# Sequence changes in a nanobody modelled against a GNAT acetyltransferase

The target was a GNAT-family acetyltransferase from Cytophagales, or possibly one domain of it.

Target sequence: MSFKTETLEPSNNHSETILSDITQFLFTHLGKYGDPANDIRKAINYALSTEQGKGGRVLAMRDEAKDNQLIGAVVLNETEMEDYMPENILVYIAVHEGYRGAGIGKKLVETALKMVNGSVALHVEHDNPAKRLYERLGFTNKYLEMRWQASN

Starting nanobody: QVQLVESGGGLVQAGGSLRLSCTASGYSISGFLVAWYRQAPGKERELVAAINSKGNTAYADSVKGRFTISRDNTKNTVSLQMDSLKPEDTAVYYCNAILTISPLIDSRSFWGQGTQVTVSS

Co-folded model of the target and the binder:
């Protein structure tokens, strides 16, 4: 296998082309689990911001045998919290739809967990089969998320 | 059997318009993300526009403001309105429909056979 993982860290120097490509990749390959592309880009901008109180990591996995085609991406945001709240939130993760079923998703999550300091939390939809993968990797379903929507 | 049938391609002068359609048969694609890709001779296939099942859209920078993707789930159809066409838009345009079961582990994907768009100067 010729898969290469690149980690993007906070910087003002990232190529707009690269950030746009990752945004469009996540939009496309999250499908029904996705958000508007602008919201995905906000999470990427947060992860790569050099502002105090922001930060994180963006992972890009590419197939070197296929002209470095983007095949996986992860966005992790730092919370500026610890102990009672996880230090990191895994906000977006997807594998290229043509590369699913070959263990790439597991590798991508494992790489993301090794890349950050502290604990990682995430949200997974009830109907998303990846819940079992996360459980096998040591995630626990400790709390229910409850949301209150502000009125317009 | 799921089939995607593209239509609406052809020859047009620069500055003109075309409307591509991608109609699915065999399954409803209302839960699918549908994307248009294009491939010009000697170039890699590239994403042009996508619309997800929630109606959110994304566009390649090269087509923003000129192309509009839309869906009509009652007709099981996704359309690409292409305005202000340029010779650089000349390519084979492919429709791709993806049902994401899990973004990490499983999906179903279908491709059309493509339709030629040629923009003359």
């Amino acid at each position: 296998m010729s898969f290469k993982t690149e980690t993007l860290e906070p910087s003002n120097n990232h190529s707009e082309t690269i950030l746009s490509d990752i945004t469009q990749f996540l939009f496309t390959h999250l499908g029904k689990y996705g958000d508007p592309a602008n919201d995905i880009r906000k999470a990427i901008n947060y992860a790569l911001s050099t502002e105090q109180g922001k930060g994180g990591r963006v992972l890009a996995m590419r197939d070197e045998a296929k002209d470095n085609q983007l095949i996986g991406a992860v966005v992790l945001n730092e919370t500026e919290m610890e102990d009672y709240m996880p230090e990191n939130i895994l906000v977006y993760i997807a594998v290229h739809e043509g590369y699913r079923g070959a263990g790439i998703g597991k590798k991508l999550v494992e790489t993301a967990l090794k890349m950050v300091n502290g604990s990682v939390a995430l949200h997974v939809e009830h109907d998303n089969p990846a819940k079992r993968l996360y459980e096998r990797l040591g995630f626990t379903n400790k709390y229910l998320e409850m949301r209150w929507q502000a009125s317009n | 059997q799921v089939q995607l049938v593209e239509s609406g391609g052809g020859l047009v002068q620069a500055g003109g318009s075309l409307r591509l359609s991608c109609t699915a048969s065999g399954y409803s694609i209302s839960g699918f993300l549908v994307a248009w890709y294009r491939q010009a001779p000697g170039k890699e296939r590239e994403l042009v526009a996508a619309i997800n099942s929630k109606g959110n859209t994304a566009y390649a920078d090269s087509v923003k403001g000129r192309f509009t993707i839309s869906r009509d789930n009652t007709k099981n159809t996704v359309s690409l309105q292409m305005d202000s066409l340029k010779p650089e838009d000349t390519a084979v345009y492919y429709c791709n429909a993806i049902l994401t079961i899990s973004p990490l582990i499983d999906s179903r994907s279908f491709w059309g056979q493509g339709t030629q768009v040629t923009v003359s100067s």

The site comprised a helix bearing Gln24 and Phe27, the following loop through Pro36, a strand and loop spanning Ile93 to Gly103, and the region from Asn128 to Tyr134. The nanobody met it mainly through CDR2 and CDR3. Numbering was sequential along each chain, not by an antibody scheme.

All structures, and the effects of all changes, were computed rather than measured. Each mutant was built from and compared with the best design so far, termed the reference.

## S53D/N56D

Provided S53D/N56D was present, the nanobody's hold was predicted to tighten, and this mutant became the reference. In CDR2, Asp53 packed against target Lys32, which serine had only grazed, while Asp56 kept asparagine's contacts with target Phe27 and Pro36. Nanobody Asp61 also gained a hydrogen bond to target Ser20. An acid beside lysine may have helped, but the two changes were not separated.

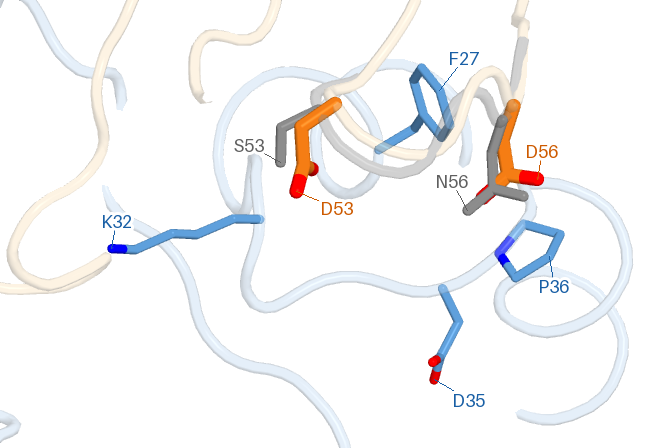
S53D/N56D near target Phe27, Lys32, Asp35 and Pro36, with old side chains gray, new ones orange and target residues blue. Only one of the repeated predictions is pictured each time, with dashes for its possible hydrogen bonds; only those that persist from model to model count as bonds in the text.

## L33N/S102R

After L33N/S102R, the nanobody was predicted to hold far more loosely than the reference. Leu33 in CDR1 had rested on target Phe27, Thr28 and Gly31, and Ser102 in CDR3 had met target Asn128 and Pro129. The mutant could not be placed reliably. Lost hydrophobic packing or arginine's bulk could have been responsible.

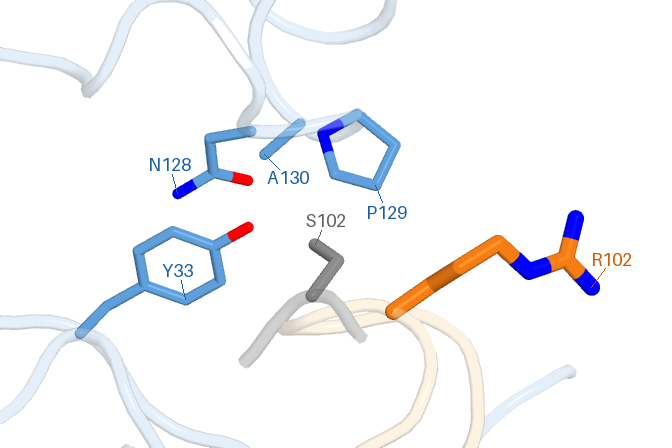
S102R near target Tyr33, Asn128, Pro129 and Ala130.

## T100N/S102N

If T100N/S102N was made, binding was expected to be much poorer. Thr100 in CDR3 had packed against target Leu30 and Tyr33, and the mutant's position was uncertain. Asparagine lacks threonine's methyl group and is larger than serine, so either change might have spoiled the fit.

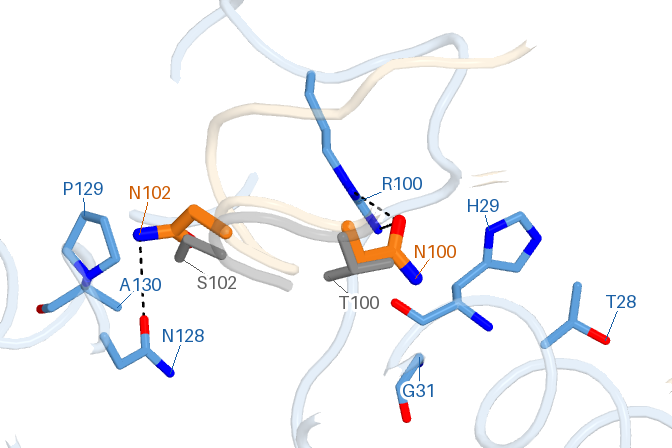
T100N/S102N near target His29, Gly31, Arg100, Asn128 and Pro129.

## D56I

With D56I present, the predicted hold loosened. Isoleucine touched target Phe27 and Pro36 as aspartate had, so local contacts did not explain the result. Elsewhere, nanobody Asp61 lost its bond to target Ser20, and framework Glu44 came near the like-charged target Asp67.

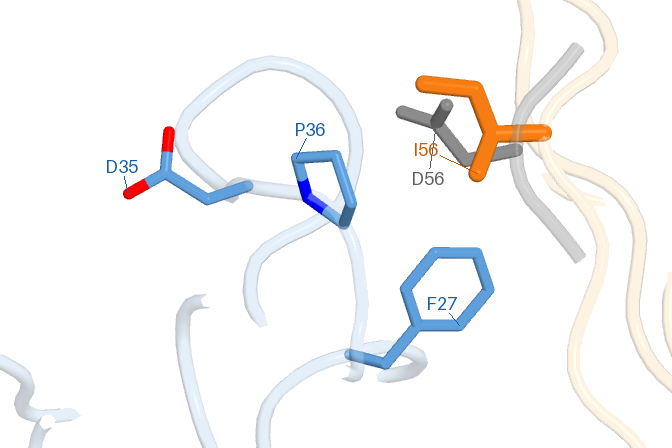
D56I near target Phe27, Asp35 and Pro36.

## I101T

After I101T, the modelled hold was far looser than the reference's. This CDR3 residue kept its backbone hydrogen bond to target Tyr33 but stopped packing on target Pro129. The smaller, more polar threonine may have supported the loop less well, and new hydrogen bonds elsewhere did not compensate.

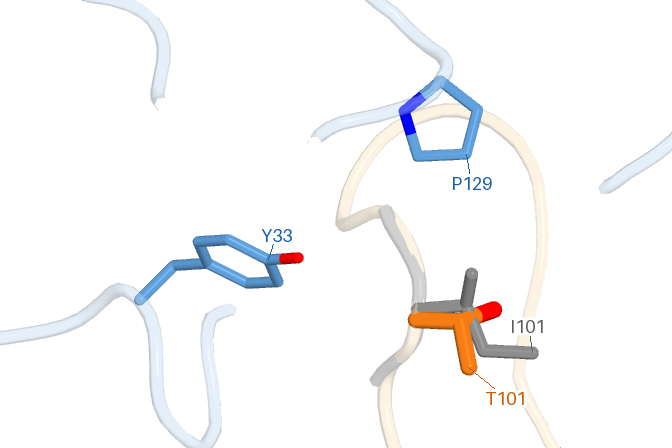
I101T near target Tyr33 and Pro129.

## I105D

If I105D was made, binding was expected to improve, and this mutant became the reference. Aspartate in CDR3 preserved the backbone hydrogen bond with target Gly101 but gave up packing on target Pro129. Nanobody Thr100 gained a bond to target Arg100, while Ser102 lost its bond to target Asn128. A carboxylate plausibly suited this glycine-rich loop, since such loops often offer backbone amides to anions.

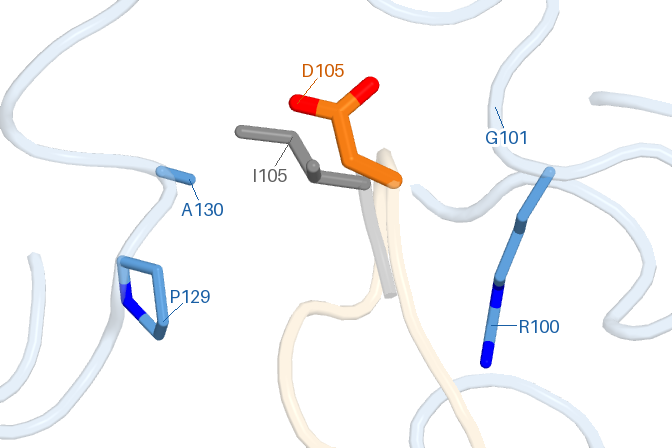
I105D near target Arg100, Gly101, Pro129 and Ala130.

## S102I

Provided S102I was present, the hold was predicted to loosen sharply. Serine had lain against target Pro129, whereas the isoleucine mutant had no dependable placement. Together with the arginine and asparagine mutants, this single change suggested that the position had little room for a larger side chain.

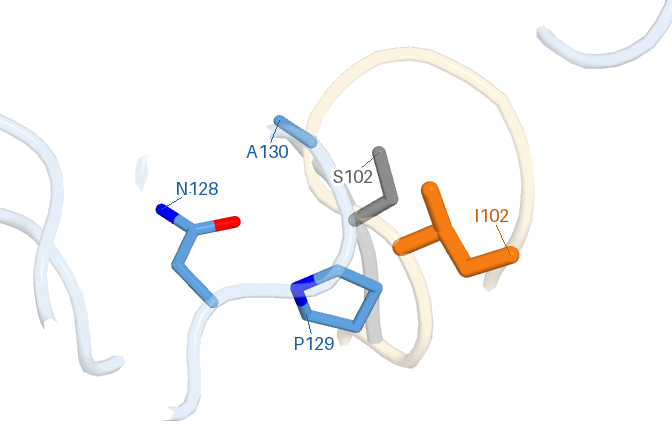
S102I near target Asn128, Pro129 and Ala130.

## L33K/I51V

After L33K/I51V, the nanobody was predicted to hold much more loosely than the reference, and its placement was uncertain. Leu33 had covered target Phe27, Thr28 and Gly31, while Ile51 in CDR2 had scarcely reached Phe27. A charge on this largely nonpolar patch was the likelier cause, although neither change was tested alone.

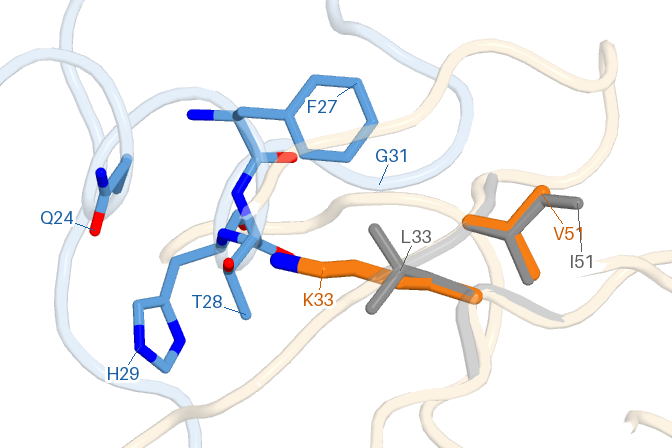
L33K/I51V, overlaid on the earlier design's pose, near target Gln24, Phe27, Thr28 and Gly31.

## A58L/D106E

If A58L/D106E was made, predicted binding was better, and this mutant became the reference. In CDR2, Leu58 extended alanine's contact with target Phe27 to target Gln24. Framework Leu47 also packed on Gln24, while nanobody Tyr59 lost its backbone bond to that residue. Glu106 in CDR3, like aspartate, only brushed target Arg100. Fuller coverage of the helix was a plausible explanation, but A58L was not isolated.

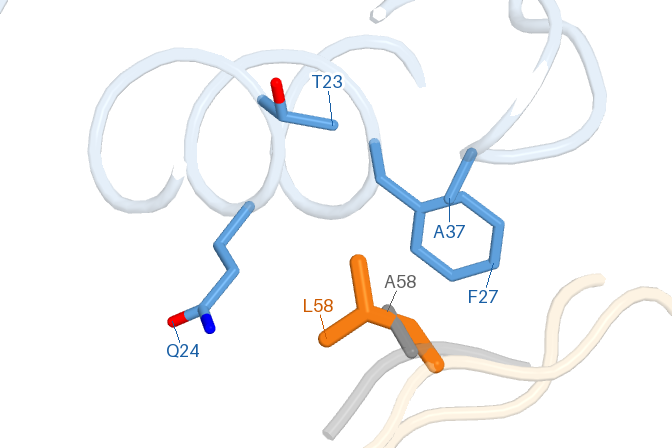
A58L near target Thr23, Gln24, Phe27 and Ala37.

## D53E/T100Q

With D53E/T100Q present, the computed hold loosened greatly. Asp53 had packed on target Lys32, and Thr100 had contacted target Leu30, Tyr33 and Arg100. No reliable arrangement emerged for the mutant. Both replacements were longer, and either could have crowded the interface.

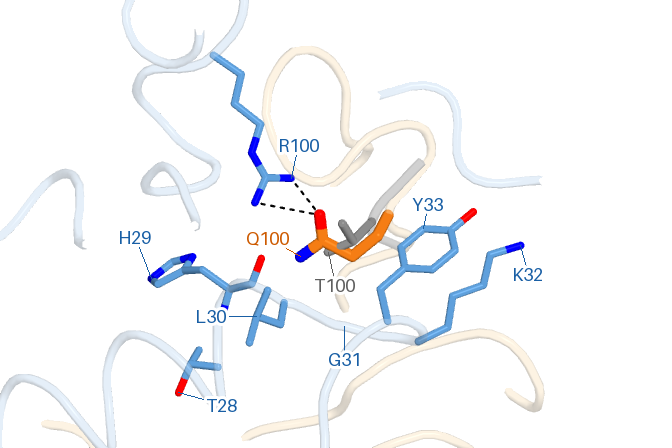
T100Q near target Leu30, Lys32, Tyr33 and Arg100.

## D53K/D105M

After D53K/D105M, the predicted hold was far looser than the reference's. Lys53 made no stable target contact, perhaps being repelled by target Lys32. Met105 kept the backbone pairing with target Gly101 and packed on target Pro129 and Ala130, but lacked the side-chain bond that Asp105 now made to the Gly101 backbone. Removing either acid could have contributed.

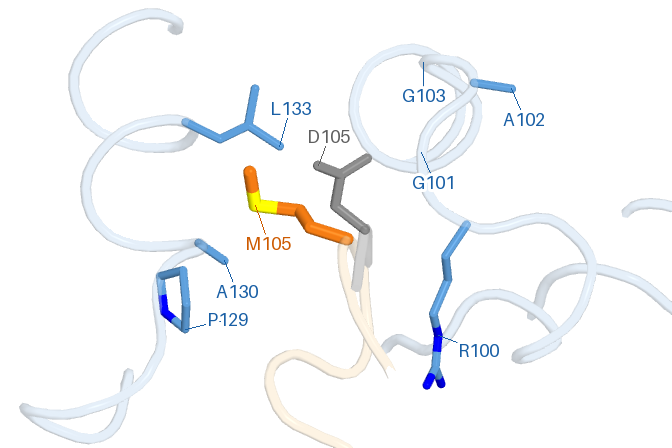
D105M near target Arg100, Gly101, Pro129 and Ala130.

## L104I/S107A

If L104I/S107A was made, binding was expected to be much poorer. Both positions lay in CDR3. Leu104 had nestled among target Ile93, Gly105, Ala130 and Tyr134, and isoleucine traded Tyr134 for Val95 and Leu133. Ala107 still packed on the target but lost serine's hydrogen bonds to Arg100 and the Glu97 backbone. Altered pocket fit and the missing hydroxyl were both possible causes.

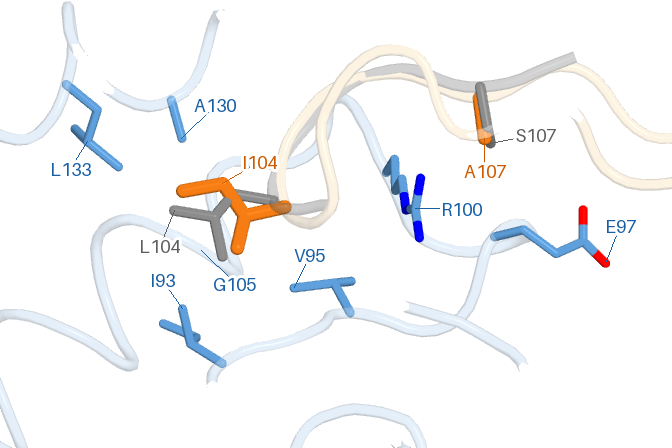
L104I/S107A near target Ile93, Val95, Glu97, Arg100, Ala130 and Leu133.

## S107T

Provided S107T was present, the hold was predicted to loosen sharply. Threonine retained the hydrogen bond to target Arg100 but only packed against target Glu97, losing serine's bond to its backbone. Alanine had lost that same bond, suggesting a need for a precisely placed hydroxyl without an added methyl group.

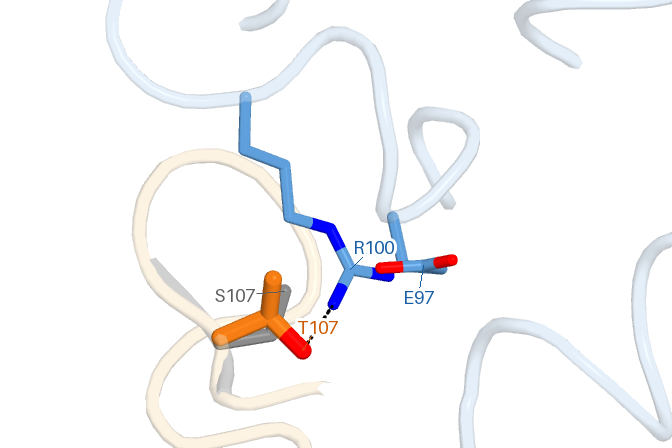
S107T near target Glu97 and Arg100.

## D56N/D105I

After D56N/D105I, which restored two starting residues, the nanobody was predicted to hold more loosely than the reference. Asn56 kept the contacts with target Phe27 and Pro36. Ile105 regained packing on target Pro129 but lost aspartate's side-chain bond to target Gly101. This agreed with the I105D result, although position 56 may also have contributed.

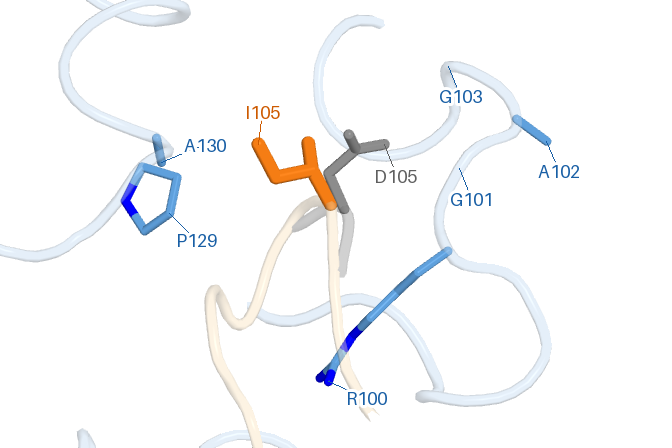
D105I near target Arg100, Gly101, Gly103 and Pro129.

## T100S

If T100S was made, predicted binding was poorer. Serine kept the hydrogen bond to target Arg100 and added one to the target His29 backbone, but lost the packing on target Leu30 and Tyr33. Nanobody Asp105 and Ser107 also lost hydrogen bonds. Threonine's methyl group therefore appeared to help seat CDR3.

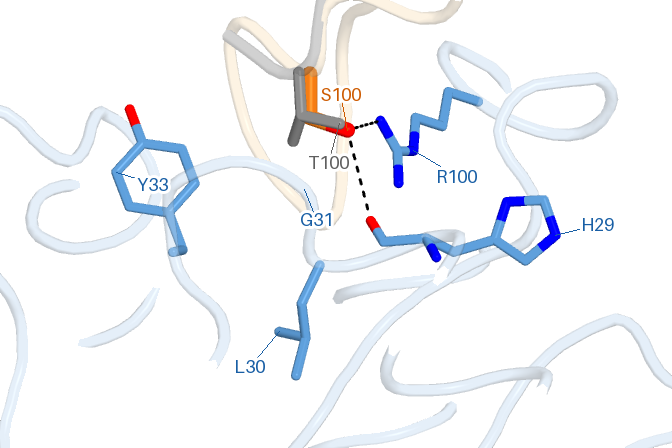
T100S near target His29, Leu30, Tyr33 and Arg100.

## The resulting design

The best design carried S53D/N56D/A58L/I105D/D106E. It was predicted to bind far better than the starting nanobody, with a confidently modelled interface.

Final nanobody: QVQLVESGGGLVQAGGSLRLSCTASGYSISGFLVAWYRQAPGKERELVAAINDKGDTLYADSVKGRFTISRDNTKNTVSLQMDSLKPEDTAVYYCNAILTISPLDESRSFWGQGTQVTVSS

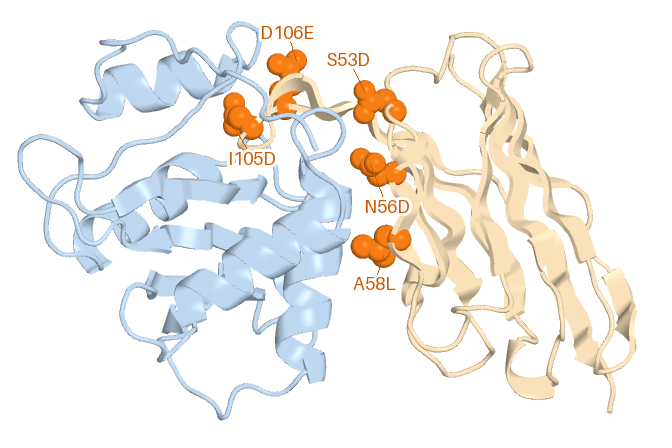
The final complex, with the target pale blue, the nanobody pale orange and side chains differing from the start as orange spheres.

## What the predictions favored

Over the target's Phe27 helix, the predictions favored nonpolar cover from nanobody Leu33 and Leu58, flanked by aspartates at 53, beside target Lys32, and at 56. Evidence for these positions came mostly from paired changes.

In CDR3, they favored threonine at 100 against target Leu30 and Tyr33, isoleucine at 101 and a small serine at 102. Pro103, which was never varied, paired with the target Val95 backbone, and Leu104 occupied the pocket by target Ile93 and Tyr134. Aspartate was preferred at 105 beside target Gly101, and serine at 107 for bonding to target Glu97 and Arg100.

The predictions disfavored mutants with polar residues at 33, lysine at 53, larger side chains at 100 or 102, or hydrophobic residues at 56 or 105. Even the conservative changes T100S and S107T weakened predicted binding, suggesting that this site required exact side-chain shape as well as suitable chemistry.